User: The target is a cold shock domain-containing protein from Gammaproteobacteria: MQRGDEYQPSDNLGGGEKTGSISDMVYSKGYGFIYSPGFDDNIFFHASGVEDNLFNDLHEGMDVCFSVERGNRGLVATGVKKV

The starting binder is a nanobody, numbered sequentially: QVQLVESGGGPVEAGGSLRLSCAASGRRLRIGLMAWFRQAPGKEREFLSVLRVRSGSASIADSVKGRFTMSRDPAKITVYLQMNGLKPEDTAVYYCAAGNPFPGFNVDRPEDYRDWGQGTQVTVSS

Co-folded model of the target and the binder:
């Protein structure tokens, strides 16, 4: 595997835009998750990370693109938008 | 719309073994983690183990480490709890739970898991 200190955001996050599909929406709490191949976990995103304030228009099964950042408790998707 | 169904519970003598199964169906892509909890009469639900569904990586609570092991069927979203060396104090309803790790998610907090099975009774007699 990759080394413990090698899981720094810049090393782990690779450049470029990612694609995936919405795996879950928790509308009452303002967040959701994205399934994307190549990641071991579904990727969390908050409503504030959705472009153009369109969080409530997203639903399970939609294809999206996004960027990934390292958050406090794992990866976080930002720049989330429909493809 | 995720359904979790536990099986494999029942009566067992002290020192014995049981293997519990939990099968997930429905919108399975929303499942990132699966966990086992148990609840004895008059007690709070106790965390036992959690597994990351896509990698198969698992961790086990210290209270049952060495006796209980969690695993998965890599061909489907089914997880198992192998319980060895059972004691009367292991008598409880055993629950399967599913969730995704959001910031602040705590594996041992039942309220952080979104989906739950109805439970399977394990009764250990002396």
């Amino acid at each position: 595997m990759q080394r413990g200190d090698e899981y720094q955001p810049s090393d782990n996050l690779g450049g470029g835009e990612k694609t995936g599909s919405i795996s879950d929406m928790v509308y009452s709490k303002g967040y959701g998750f994205i399934y994307s191949p190549g990641f071991d976990d579904n990727i969390f995103f908050h409503a504030s990370g959705v472009e153009d304030n369109l969080f409530n228009d997203l639903h399970e099964g939609m294809d999206v693109c996004f960027s990934v950042e390292r958050g406090n408790r794992g990866l976080v998707a930002t720049g989330v938008k429909k493809v | 719309q995720v359904q979790l169904v536990e099986s494999g519970g029942g009566p067992v003598e002290a020192g014995g073994s049981l293997r519990l199964s939990c099968a997930a169906s429905g919108r399975r892509l929303r499942i990132g983690l699966m966990a086992w909890f148990r609840q004895a009469p008059g007690k709070e639900r106790e965390f036992l183990s959690v597994l990351r569904v896509r990698s198969g990586s698992a961790s086990i609570a210290d209270s049952v480490k060495g006796r209980f092991t969690m695993s998965r069927d890599p061909a489907k979203i089914t997880v198992y709890l192998q319980m060895n060396g059972l004691k009367p104090e292991d008598t409880a309803v055993y629950y399967c739970a599913a969730g995704n790790p959001f910031p602040g998610f705590n594996v041992d907090r039942p309220e952080d898991y979104r989906d739950w099975g109805q439970g399977t009774q394990v009764t250990v007699s002396s």

Where do they meet?

Reply: The binder's three CDR loops cover a target surface of aromatic residues (Y31, F33, Y35, F44), acidic ones (D24, D40, D41, E60) and N42. Every structure and binding outcome here is computed, not measured. Each variant builds on the current lead, initially the starting design, and only improvements are kept.

User: Binder I31 in CDR1 grazes target N42. R54 in CDR2 packs against target Y35 and D40 and hydrogen-bonds to the S36 and F39 backbone. How does I31→P with R54→N stack up?

Reply: It is predicted to fall behind. P31 still grazes N42, while N54 keeps the packing but bonds to N42 instead. The pose shifts, and binder R27 loses its salt bridge to target E60. Either mutation could be responsible.

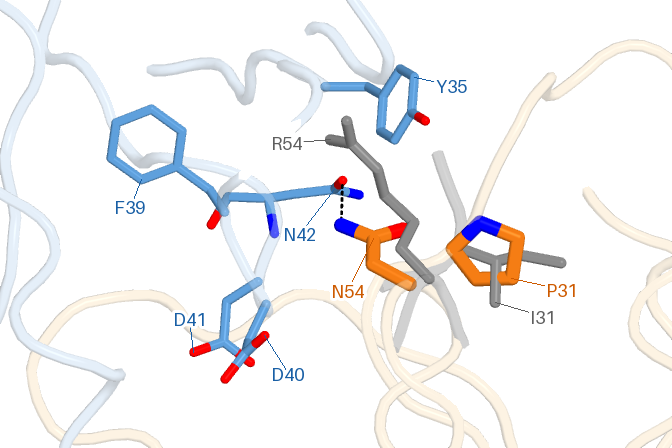
I31→P and R54→N near target Y35, D40 and N42, with the old binder laid onto the new pose (old side chains gray, new orange, target blue). Dashes in these pictures mark polar contacts in a single prediction; the text goes by what most predictions agree on, which may be fewer bonds.

User: Binder G32 in CDR1 lightly touches target N42. How does G32→H fare?

Reply: Far worse in the prediction, with no reliable pose. Histidine may not fit, or the loop may need glycine's backbone freedom.

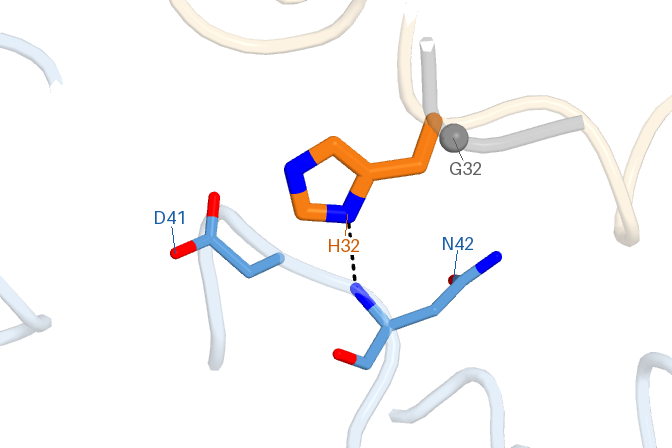
G32→H near target D41 and N42.

User: Does R54→Y, replacing that arginine's packing and backbone bonds, strengthen the hold?

Reply: No, predicted binding weakens. Y54 keeps only the packing on target D40. A rigid, neutral ring probably cannot match arginine's reach and hydrogen-bond donors.

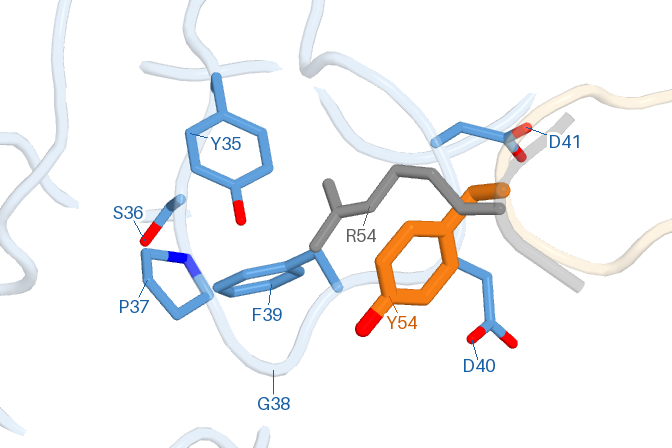
R54→Y near target Y35, S36, F39 and D40.

User: In CDR3, binder P103 rests on target F44 and G104 brushes R73. What is the net effect of P103→Y with G104→L?

Reply: A large predicted loss, with no dependable pose. Two bulky residues may distort the loop, though their effects cannot be separated.

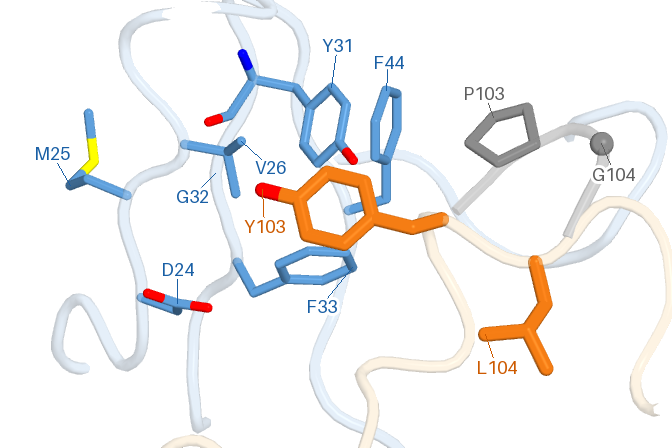
P103→Y and G104→L, laid onto the earlier pose, with target Y31, F33 and F44.

User: Binder F102 in CDR3 lies against target Y31 and F44. What is expected of F102→M?

Reply: Probably unchanged binding, so F102 stays. M102 touches both rings and target F33, suggesting that a flexible hydrophobic chain can substitute here.

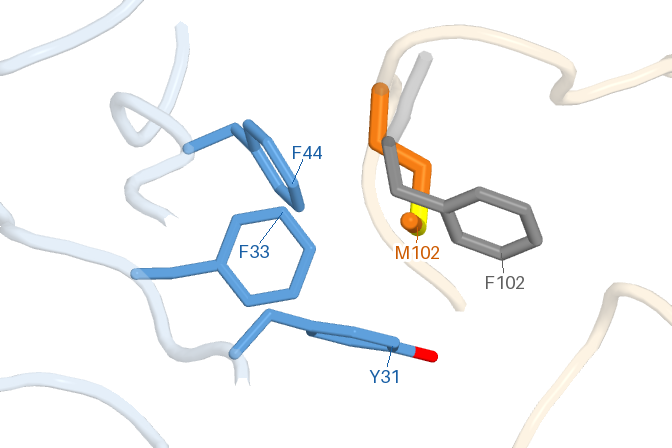
F102→M with target Y31, F33 and F44.

User: Binder R30 in CDR1 packs against target D24 and forms salt bridges with D24 and E60. How does R30→V compare?

Reply: It trails the current lead in the prediction. V30 contacts target S23 and D24, but losing both salt bridges likely costs more than that packing returns.

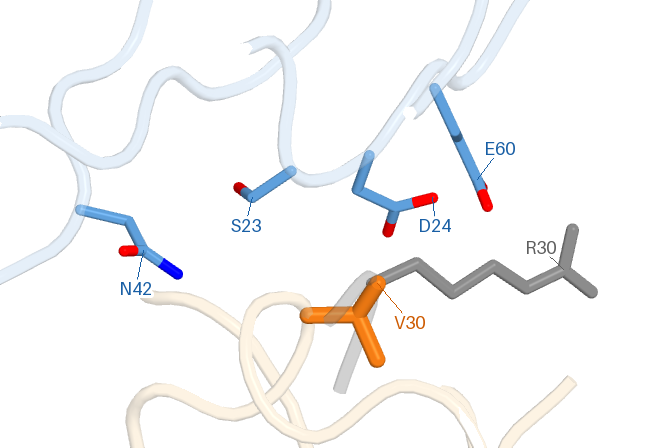
R30→V near target S23, D24 and E60.

User: Binder R27 in CDR1 packs and forms a salt bridge with target E60, and P101 in CDR3 grazes F33. How does R27→H with P101→L fare?

Reply: It is predicted to fare better and becomes the current lead. H27 only brushes E60, and L101 lightly touches target F33, D41 and F44. The pose shifts: binder R54 trades its backbone bonds for one to target N42, and F102 leaves target Y31. These contacts don't explain the gain, and neither mutation can take sole credit.

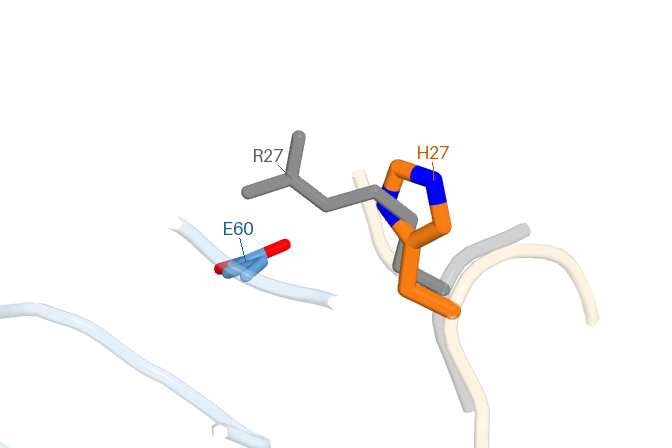
R27→H near target E60.

User: Binder R114 in CDR3 packs and forms a salt bridge with target D24, and bonds to the M25 backbone. Does R114→K tighten the hold?

Reply: No, modelled binding gets weaker. K114 retains only the salt bridge, so arginine's broad guanidinium group seems to offer more than charge.

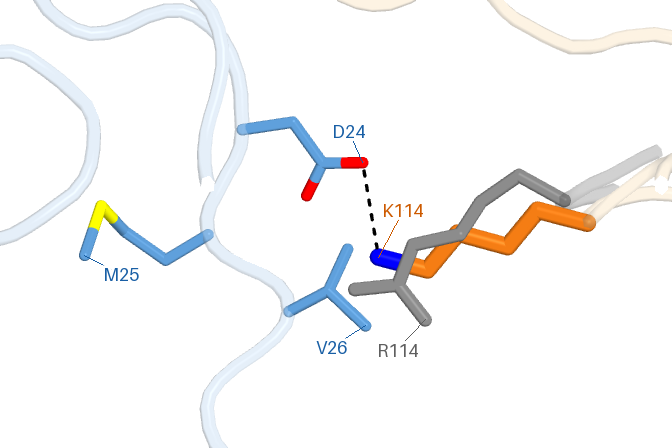
R114→K near target D24, M25 and V26.

User: What is the net effect of G104→E, where the glycine barely reaches target R73?

Reply: Essentially none is predicted, so G104 stays. E104 finds no stable partner, despite the nearby positive charge. The pose shifts, and binder R54 returns from target N42 to the S36 and F39 backbone.

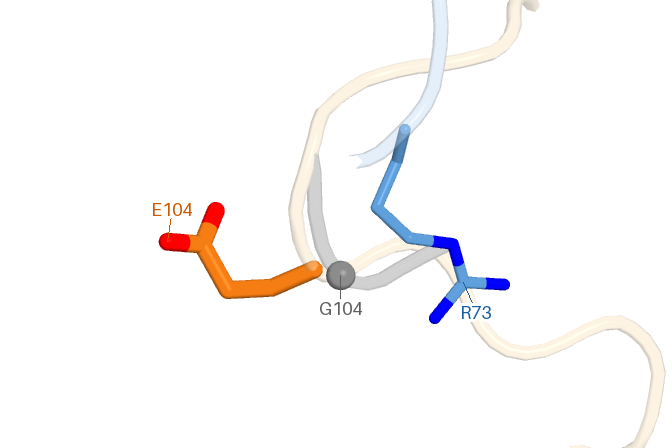
G104→E with target R73.

User: Binder S55 in CDR2 just touches target D40. What is expected of S55→T?

Reply: Probably unchanged binding, and S55 remains. T55 packs against D40, but an extra methyl beside an acidic residue apparently adds little.

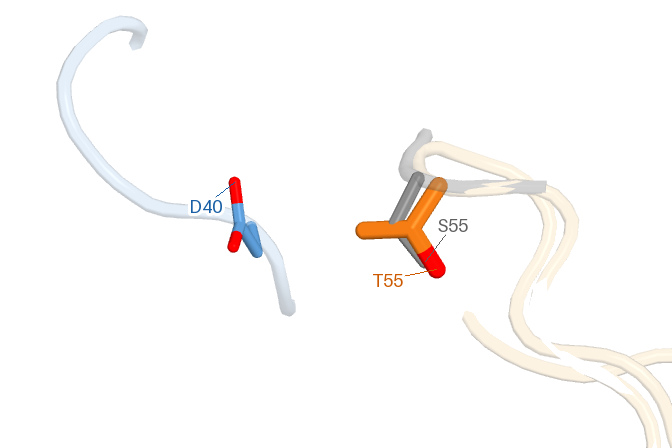
S55→T near target D40.

User: Binder N100 in CDR3 packs against target F33 and N42 and hydrogen-bonds to N42, while P103 sits on F44. How does N100→G with P103→N stack up?

Reply: Far behind in the prediction, without a trustworthy pose. Removing an amide anchor and a rigid ring together may loosen CDR3, but their shares are unknown.

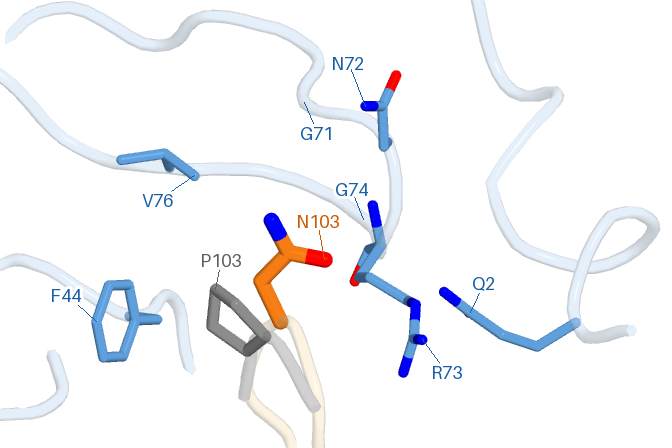
P103→N, laid onto the earlier pose, near target F44, R73 and V76.

User: How does P103→L alone fare at that contact with target F44?

Reply: Much worse by prediction, again with no convincing pose. Hydrophobicity alone seems unable to replace proline.

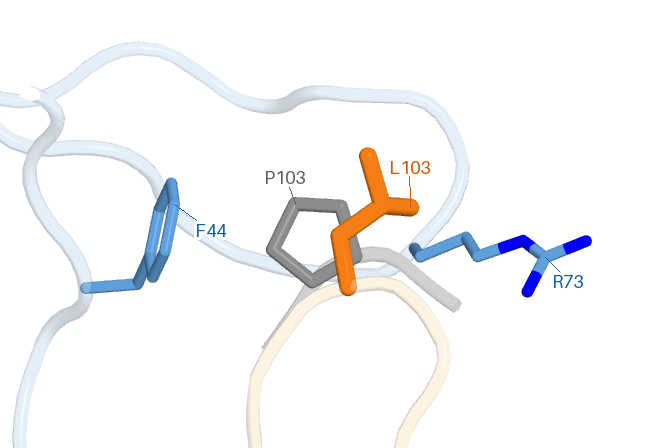
P103→L with target F44 and R73.

User: Does the smaller P103→A strengthen binding there?

Reply: No, predicted binding drops sharply. A103 loses target F44 and only grazes R73, while binder R54 moves from target N42 to backbone bonds. Since larger and smaller replacements both suffer, proline probably supplies both loop shape and a fit against F44.

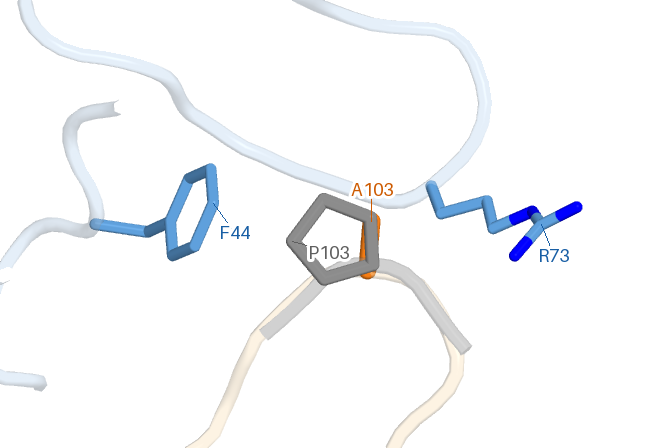
P103→A with target F44 and R73.

User: In the current lead, binder R54 packs against target Y35 and D40 and bonds to N42. What is the net effect of R54→N alone?

Reply: A large predicted loss. N54 keeps those contacts, but the pose shifts and binder N100 stops packing against target N42. As with tyrosine, losing positive charge beside target D40 and D41 may matter.

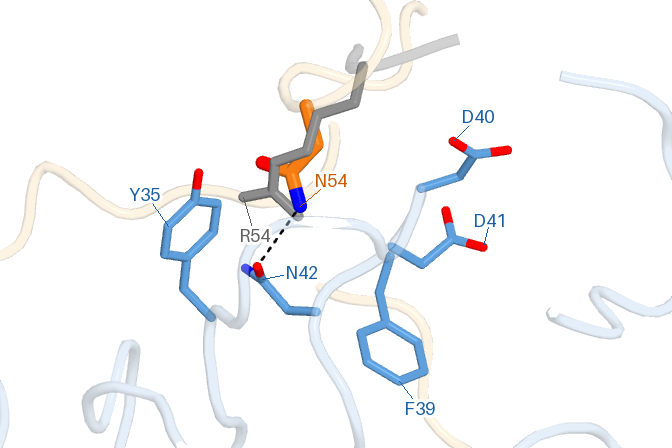
R54→N near target Y35, D40, D41 and N42.

User: Binder F105 in CDR3 brushes target R73. What is expected of F105→H?

Reply: Probably improved binding, making this the current lead. H105 has no lasting target contact. However, binder F102 regains target Y31, P103 reaches V76, and R54 bonds to the F39 backbone. The benefit may be indirect, through how CDR3 settles.

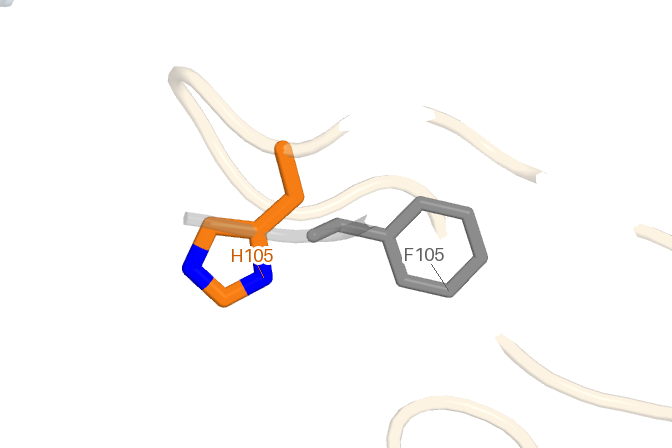
F105→H, with no target residue near enough to be drawn.

User: Binder F102 now contacts target Y31, F33 and F44, while R114 pairs with D24 and packs against V26. How does F102→L with R114→W compare?

Reply: It is predicted to fall far behind. L102 keeps all three rings, and W114 lies against target V26 and F33 without the salt bridge. CDR1 also rearranges, with binder L29 losing its packing on target Y35 and its backbone bond to N42. The lost charge is a plausible cause, but neither mutation is isolated.

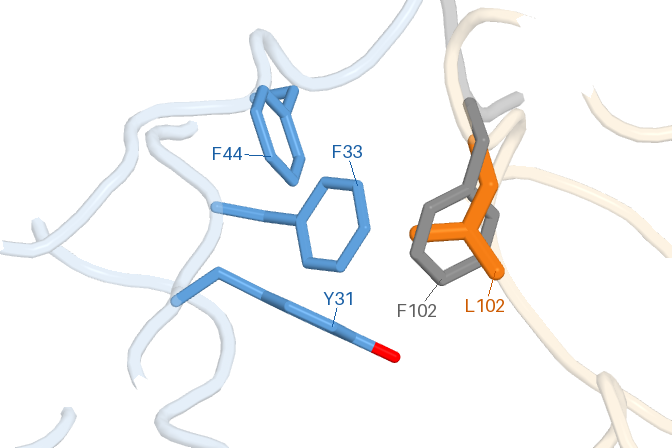
F102→L with target Y31, F33 and F44.

User: How does F102→W fare against those same three rings?

Reply: Far worse in the model. W102 touches all three, but binder P103 loses target V76. Given that methionine is tolerated, the larger indole may push the loop out of place.

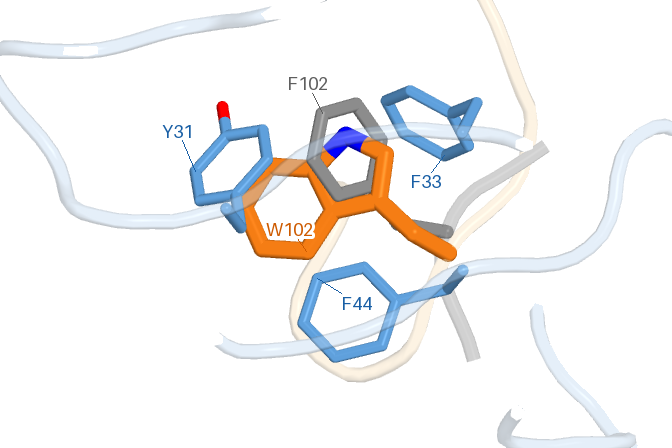
F102→W with target Y31, F33 and F44.

User: Binder G104 still only grazes target R73. Does G104→E strengthen the hold in the current lead?

Reply: Yes, predicted binding strengthens, and the mutation is kept. E104 packs against target N72 and hydrogen-bonds to its side chain and backbone. Binder P103 gains backbone-to-backbone bonds with target N72 and R73. Binder R30 adds a backbone bond to target N42, while R54 loses its bond to F39. This mutation is neutral alongside F105, so H105 may position the loop for these contacts.

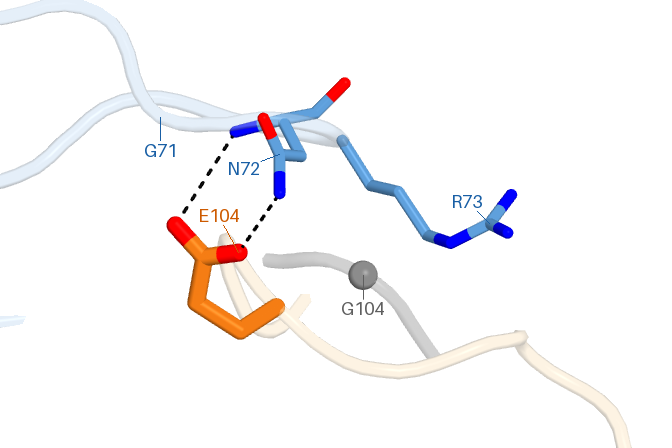
G104→E near target G71, N72 and R73.

User: Which design is best overall?

Reply: The one carrying R27→H, P101→L, G104→E and F105→H: QVQLVESGGGPVEAGGSLRLSCAASGHRLRIGLMAWFRQAPGKEREFLSVLRVRSGSASIADSVKGRFTMSRDPAKITVYLQMNGLKPEDTAVYYCAAGNLFPEHNVDRPEDYRDWGQGTQVTVSS

It is predicted to bind far better than the start, with a confidently modelled interface.

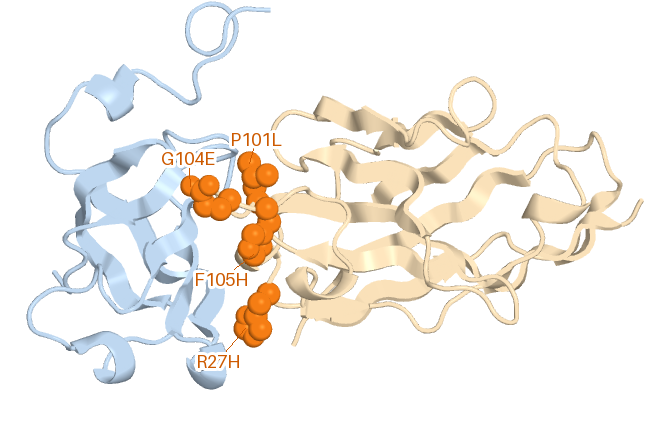
The final complex, with the target pale blue, the binder pale orange and mutated side chains as orange spheres.

User: What does this target want from a binder?

Reply: The predictions favor a closely fitted CDR3 on the target's aromatic patch. That means proline at binder 103 against target F44, and phenylalanine at 102 against Y31, F33 and F44, with methionine comparable in an earlier lead. Glutamate at binder 104 helps by engaging target N72 when histidine occupies 105.

Around that core, they favor binder arginines facing the target's acids: R30 at D24 and E60, R54 at D40, and R114 at D24. Binder R52 also pairs with target D41, L29 packs against Y35, and N100 bonds to N42, though none is varied alone.

They argue against replacing binder P103, putting histidine at 32 or tryptophan at 102, neutralizing R30 or R54, and using lysine at 114.